Nanobody design against an Erythrobacteraceae nucleoside diphosphate kinase regulator

Target sequence: MSNADQSRPAIHLLDSEADRIADLAYMSKAKAPQAAARLIEEIDRAQIHTSDSLPDDVVTMLSEVDFIDENSGTSRSVTLVWPSEANIDEGRLSILSLVGSGLIGMQQGSSIEWPDRSDTPHILRIEKVSQPARPATEGDNSL

Starting nanobody (each chain is numbered sequentially): DVQLQASGGGSVQAGGSLRLSCVASQNISNAVLVGWYRQVPGSQRERVALIFLEFIYYAGSVEGRFTISRDNAKNSIYLQMNNLKPEDSAVYYCRAKFRKAYWGQGTQVTVSS

Backbone model:
């Protein structure tokens, strides 16, 4: 067993999303090299699930993710989306962003680490994963 | 509800500077983004500058001339506007988004040639 594999658990991906995420990562090496490299590495070691076997608290596409910066205690929320659906004004964060590439497939309670400008790591802990739900009668929830 | 109060607008000649301020009624460190937008009558609002997480974005027309900043201790968002041009004349609005977005009332900037 490699020492690197023991320090970070594999991410969890839906089988319906995994191929699209992989294609995106390979196509984006030039434009988003850090996010692409991270996605490629994590996809190679990911656990692939059907929708029935995926835990409910795993970040998938369109998940709303509440996370906390453990250094400051600041809590924030973003929605993880495909790049064509990104809207920074509305907190819709592309999977090809630095933060978005770190969130995909992570389970509630997991942490990601990113360097800031001073190379001091920010540790962001996932506090809650919410899947967007649409009831069978959409009229009740259309605002 | 979060209330945002924008100030610092006014009239200035081209080439001049203004500093806009926006004070929030509560802690903005939890906002996922803060920003400045502007609107000329009859036009749609446009993004001027925003801070999203640790990233800063500017409209191309203001890059190099405007600087957005925030001071979480003062619950304030700032826009330093240098080398102002007549096309910068607009009502400027600050915005903070948590799960819901809140807008300031706007402050008029008028740049004369």

The structures, and whether a mutation strengthens, weakens or maintains binding, are computed rather than measured.

1. With S29→D and Y57→W, the nanobody is predicted to bind more weakly than the starting design, which remains the running best. Originally, S29 in CDR1 makes a backbone hydrogen bond to target R76, and Y57 in CDR2 rests against target I88. The variant has no reliable bound model, so neither the new charge nor the larger ring can be singled out.

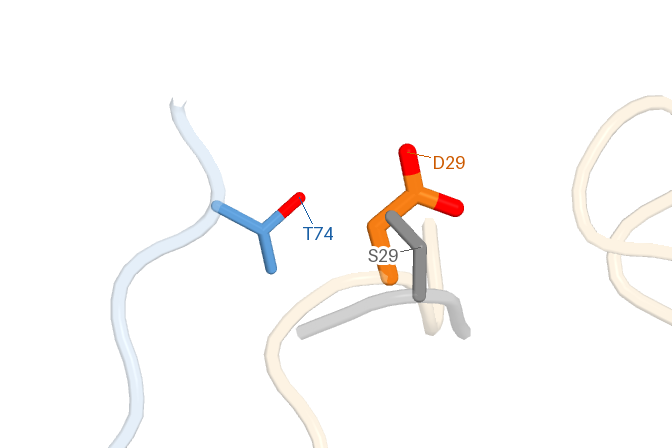
Binder mutation S29→D near target T74, with the old side chain in gray, the new in orange and target residues in blue. The close-ups each come from a single predicted structure, whose polar contacts are dashed; the discussion ignores those that don't recur across predictions.

2. L50→V and L53→A, both in CDR2, make predicted binding much weaker. In the running best, binder L50 lies against target I88, while binder L53 nestles among target F67, R76, V99 and W114. The variant cannot be placed with confidence. Both mutations shorten side chains on largely nonpolar surface, so lost hydrophobic packing is a likely cause.

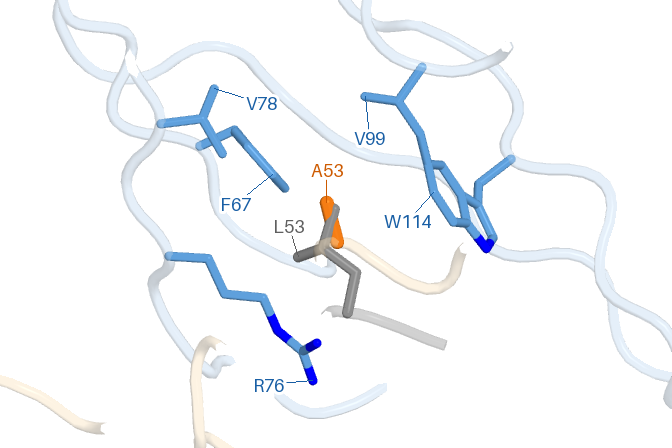
Binder mutation L53→A among target F67, R76, V78, V99 and W114.

3. The CDR1 variant A31→G is expected to be a far weaker binder. The alanine only grazes target R76, which hardly explains so large a loss, and the glycine version has no dependable pose. Glycine allows more backbone conformations, so it may loosen the loop.

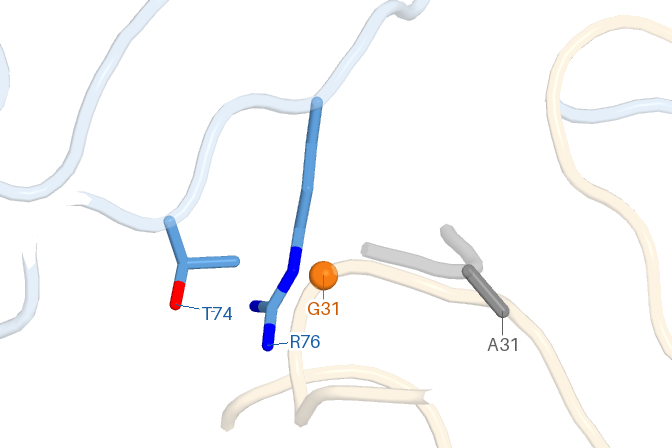
Binder mutation A31→G, overlaid on the earlier design's pose, with target T74 and R76.

4. Pairing N30→Q in CDR1 with L53→W in CDR2 gives much weaker predicted binding. Binder N30 only brushes target T74, S75 and R76, whereas binder L53 is closely surrounded by the patch around target F67 and V99. Tryptophan may be too bulky there, but the new contacts are uncertain and the glutamine could also contribute.

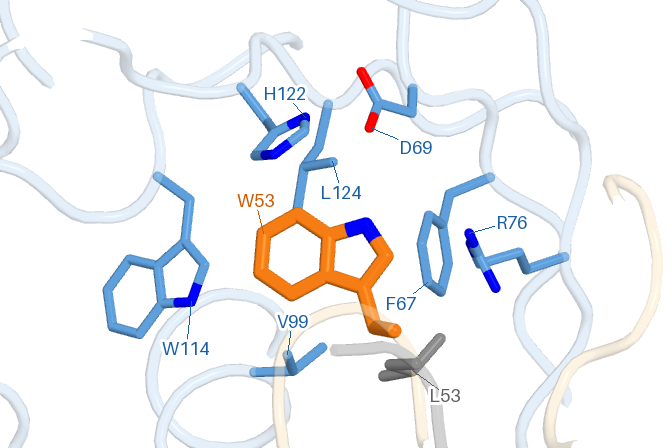
Binder mutation L53→W with target residues including F67, R76, V99 and W114.

5. With F52→Y in CDR2, the modelled interface deteriorates sharply. The phenylalanine sits against target V78, I88 and L93, all aliphatic, and no convincing complex emerges with tyrosine. The only addition is a hydroxyl, which suggests that this hydrophobic site lacks either the room or a hydrogen-bond partner for it.

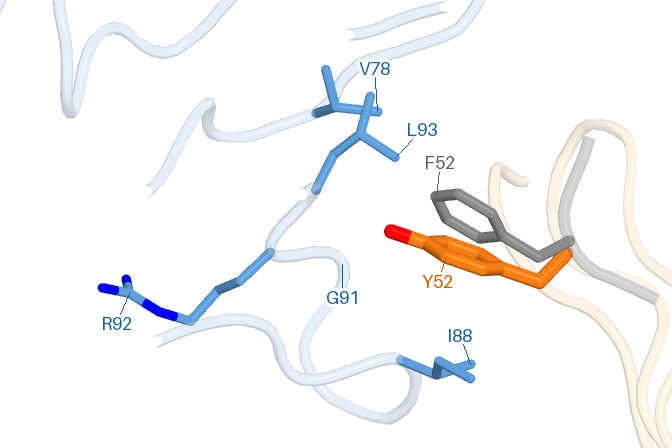
Binder mutation F52→Y beside target V78, I88, G91, R92 and L93.

6. The variant carrying E54→D in CDR2 and F98→W in CDR3 is predicted to bind more tightly, and becomes the running best. Binder E54 lies against target H122 and hydrogen-bonds to it; the shorter aspartate instead lightly touches target R76 and R117, whose positive charges may suit it. Binder F98 has no consistent contact, and tryptophan just reaches target S77. Elsewhere, binder R47 gains packing against target I88 and binder F52 against target G91, while binder L53 and F55 lose theirs against target W114. Neither mutation can be credited alone.

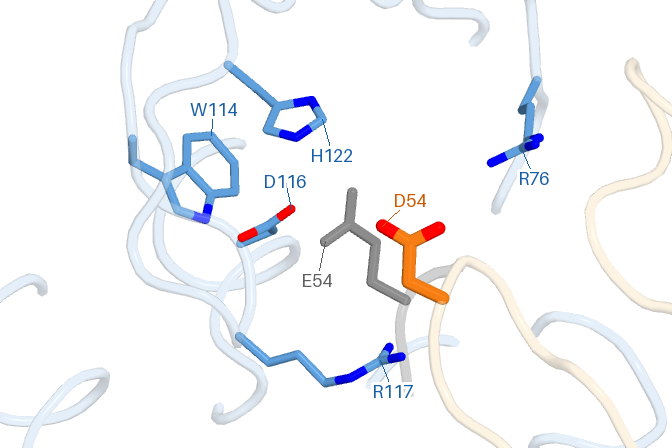
Binder mutation E54→D with target R76, W114, D116, R117 and H122.

7. K97→I in CDR3 weakens predicted binding relative to the new running best. Both side chains lie against target E90, but isoleucine brings no positive charge to this acidic loop, which may account for the decline. Binder framework residue R47 also loses its packing against target I88.

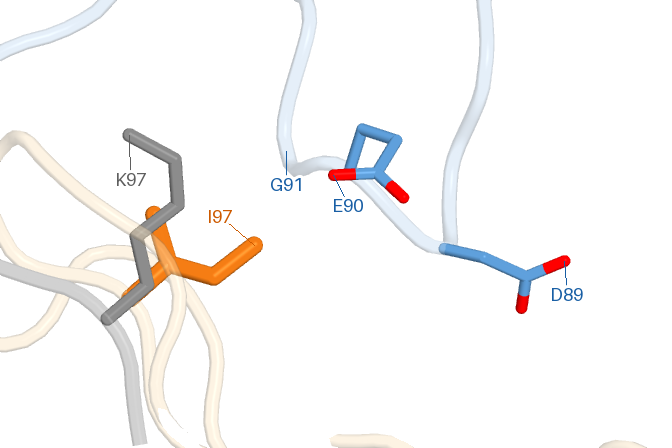
Binder mutation K97→I next to target D89, E90 and G91.

8. Combining Y57→N in CDR2 with R99→S in CDR3 is expected to give a much weaker binder. In the running best, binder Y57 leans on target I88, and binder R99 forms salt bridges with target E64 and D66. The variant's placement is unresolved. Small neutral side chains probably replace neither the aromatic packing nor the charge pairing, though their separate costs are unknown.

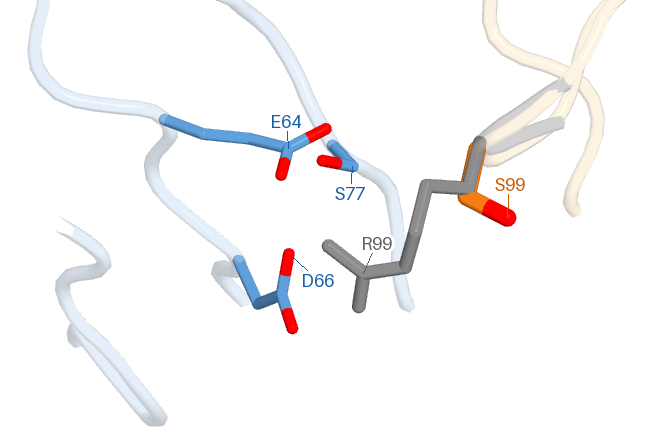
Binder mutation R99→S, superposed on the earlier design's pose, with target E64, D66 and S77.

9. The K97→L variant is predicted to bind more weakly. Leucine keeps the contact with target E90, while binder F55 gains packing against target L98 and binder F52 loses it against target G91. As with isoleucine, nonpolar contact alone seems an incomplete substitute for a lysine beside a carboxylate.

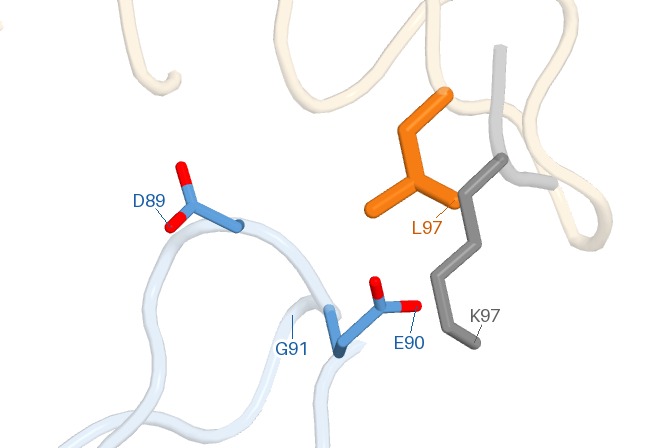
Binder mutation K97→L alongside target D89, E90 and G91.

10. Predicted binding is far weaker with L53→N and F55→L in CDR2. By now binder L53 only skims target F67, R76 and V99, and binder F55 just reaches target R117. These light contacts explain little, and the variant yields no trustworthy pose. A polar amide may be poorly suited to the mostly nonpolar surroundings of binder position 53.

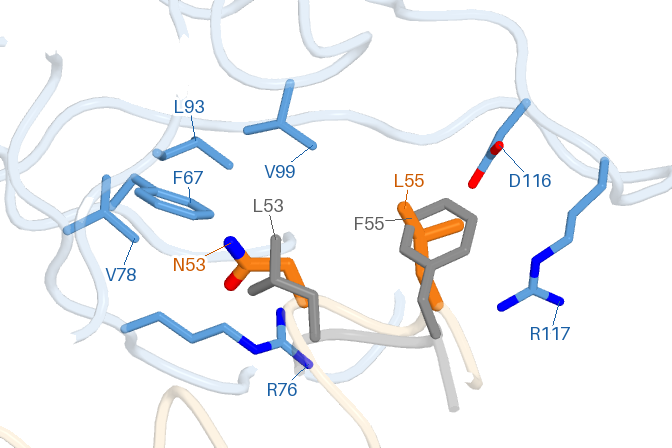
Binder mutations L53→N and F55→L with target residues including F67, R76, V99 and R117.

11. The modelled interface deteriorates with L50→M in CDR2. Methionine meets target I88 as leucine does, but neighboring contacts shift. Binder L53 gains packing against target R76 and W114, while binder R47 loses it against target I88 and binder F52 against target G91. The branched leucine may seat this target loop better than the longer, more flexible methionine.

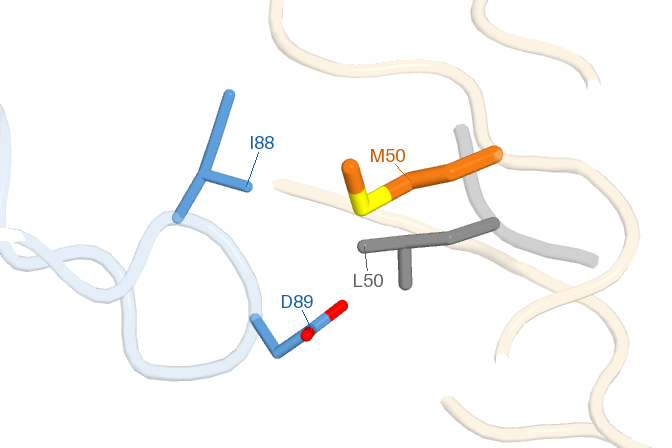
Binder mutation L50→M beside target I88 and D89.

12. With A31→H in CDR1 and D54→Y in CDR2, the nanobody is predicted to bind much more weakly. Both outgoing residues lightly touch target R76, and binder D54 also brushes target R117. No reliable model shows where the rings go. They may crowd the space around target R76, and removing a negative charge near these arginines could add to the cost.

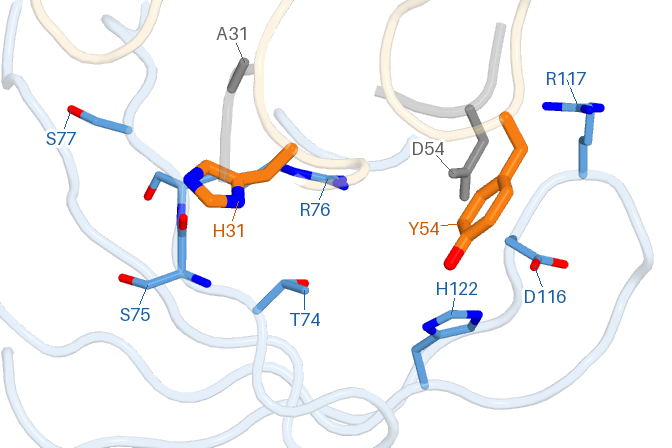
Binder mutations A31→H and D54→Y, overlaid on the earlier design's pose, with target residues including T74, R76, R117 and H122.

13. K97→A makes predicted binding much weaker. Lysine lies along target E90, whereas the alanine variant has no well-defined bound position. Isoleucine and leucine keep that contact and cost less, which suggests that both the reach and the charge of binder K97 matter.

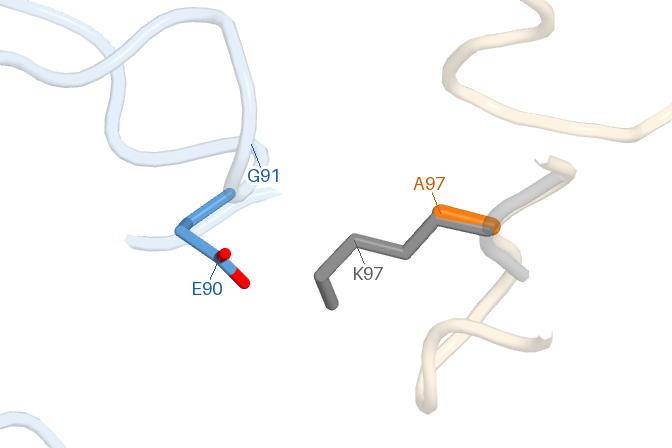
Binder mutation K97→A, placed on the earlier design's pose, with target E90 and G91.

14. The CDR2 variant with D54→Q and F55→L is expected to be a far weaker binder. Beforehand, binder D54 has only glancing contact with target R76 and R117, and binder F55 with target R117; the new arrangement is uncertain. Losing the negative charge is a plausible cause, but F55→L also appears in variant 10 and could be contributing to both losses.

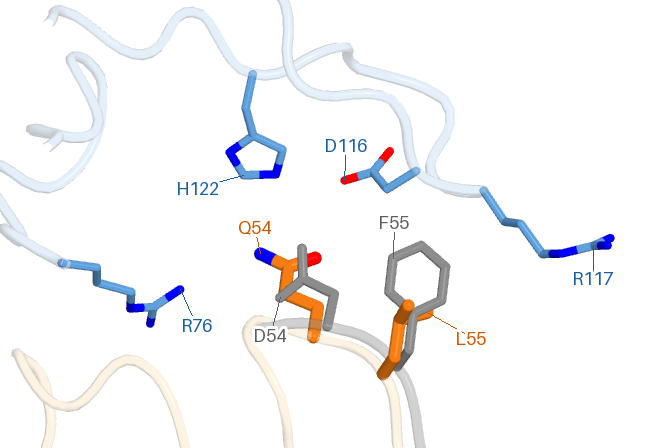
Binder mutations D54→Q and F55→L near target R76, D116, R117 and H122.

15. With L33→A in CDR1, predicted binding is stronger, and the mutation joins the running best. Leucine presses against target D89 and E90, while alanine only grazes target I88 and D89. Less contact may help here because a bulky hydrophobic group is a poor neighbor for carboxylates, which favor water or polar partners.

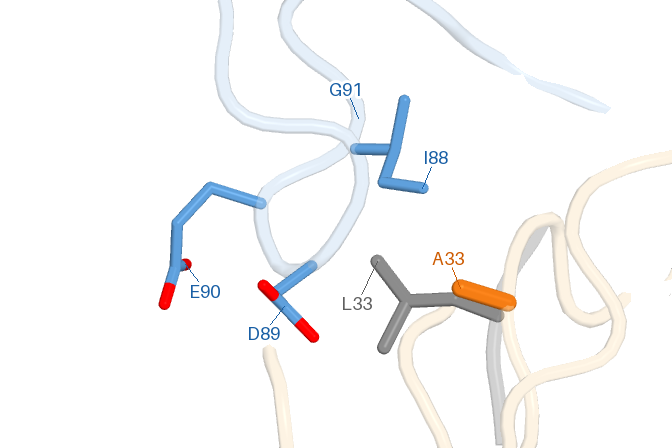
Binder mutation L33→A with target I88, D89, E90 and G91.

16. The modelled interface improves with I28→L in CDR1 and F55→K in CDR2, and both are carried forward. Binder position 28 has no persistent target contact before or after. Binder F55 rests against target W114 in the preceding design, whereas lysine finds no steady partner, and binder L53 gains packing against target L93. CDR2 may settle more favorably, but the contacts do not reveal which mutation helps.

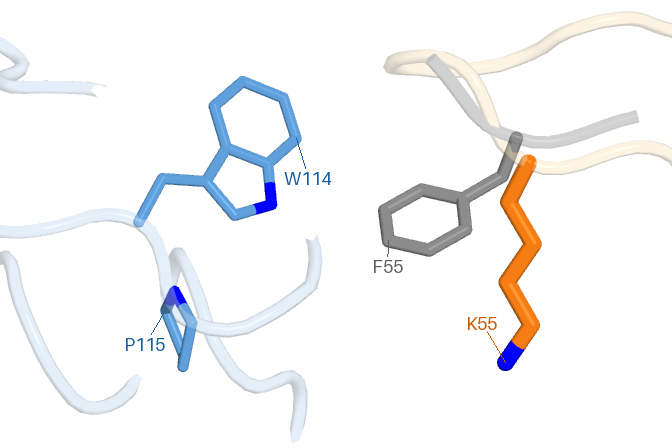
Binder mutation F55→K near target W114 and P115.

17. The F52→R variant is predicted to bind far more weakly than the running best. Phenylalanine fits against target I88, G91 and L93, and the arginine version cannot be positioned reliably. Burying a charge there is probably costly. Together with the tyrosine result, this points to a preference for a wholly nonpolar side chain.

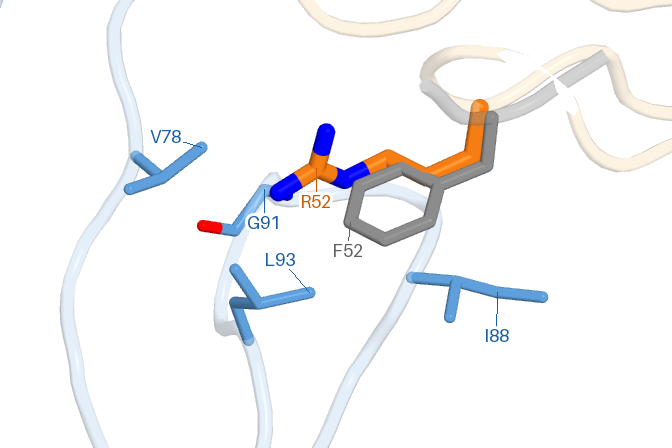
Binder mutation F52→R among target V78, I88, G91 and L93.

18. L53→N together with K97→N gives much weaker predicted binding. In the running best, binder L53 contacts target L93 and binder K97 contacts target E90; the variant has no credible bound model. Asparagine offers neither leucine's hydrophobic surface nor lysine's length and charge, so either mutation could be responsible.

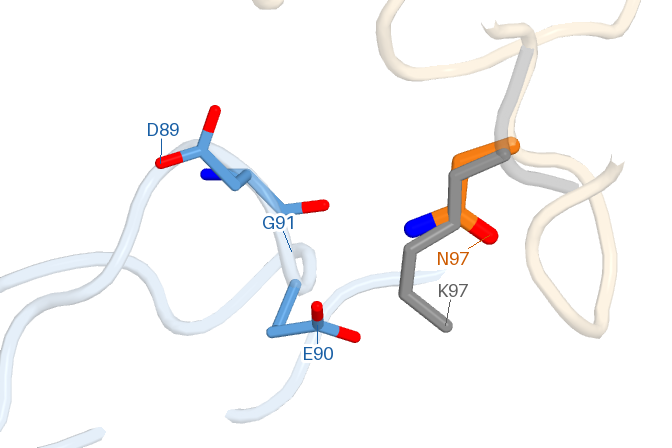
Binder mutation K97→N, superposed on the earlier design's pose, with target D89, E90 and G91.

The best design overall is variant 16, which carries I28→L, L33→A, E54→D, F55→K and F98→W. It is predicted to bind much more tightly than the starting nanobody, and its interface is modelled with confidence.

Final sequence: DVQLQASGGGSVQAGGSLRLSCVASQNLSNAVAVGWYRQVPGSQRERVALIFLDKIYYAGSVEGRFTISRDNAKNSIYLQMNNLKPEDSAVYYCRAKWRKAYWGQGTQVTVSS

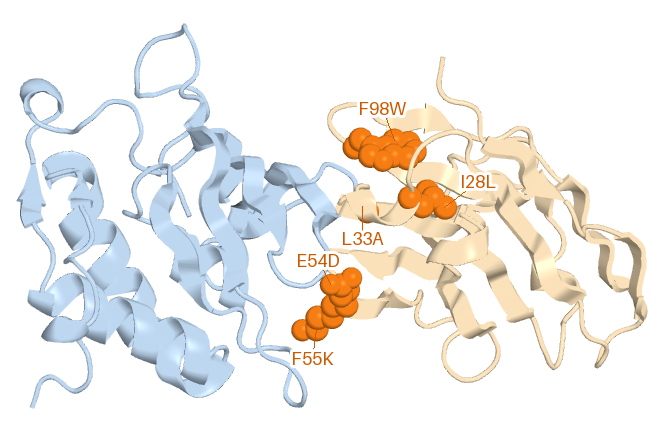
The whole final complex, with the target in pale blue, the binder in pale orange and side chains that differ from the start as orange spheres.

The predictions favor a binder that covers target I88 and L93 with closely fitting hydrophobic side chains. Binder L50, F52 and Y57 gather around the former, and binder F52 and L53 meet the latter. Single mutations support leucine at binder position 50 and especially phenylalanine at 52; the evidence for binder L53 and Y57 comes only from paired changes.

Around this patch, the models favor complementary charge. Target D89 takes a hydrogen bond from binder Y37 and a salt bridge from binder R47, both framework residues, while binder R95 bonds to its backbone and pairs with target E90. These binder positions are untested by mutation. Binder K97 lies against target E90, binder R99 pairs with target E64 and D66, and binder D54 forms a salt bridge with target R76 in the final model. Binder S29 and N30 add hydrogen bonds to target R76 and S75, respectively.

The predictions also prefer alanine to glycine at binder position 31, and to leucine at 33. They argue against polar or charged groups at binder position 52, against trimming the CDR2 leucines together, and against removing the long, positive side chains that face the target's acidic residues.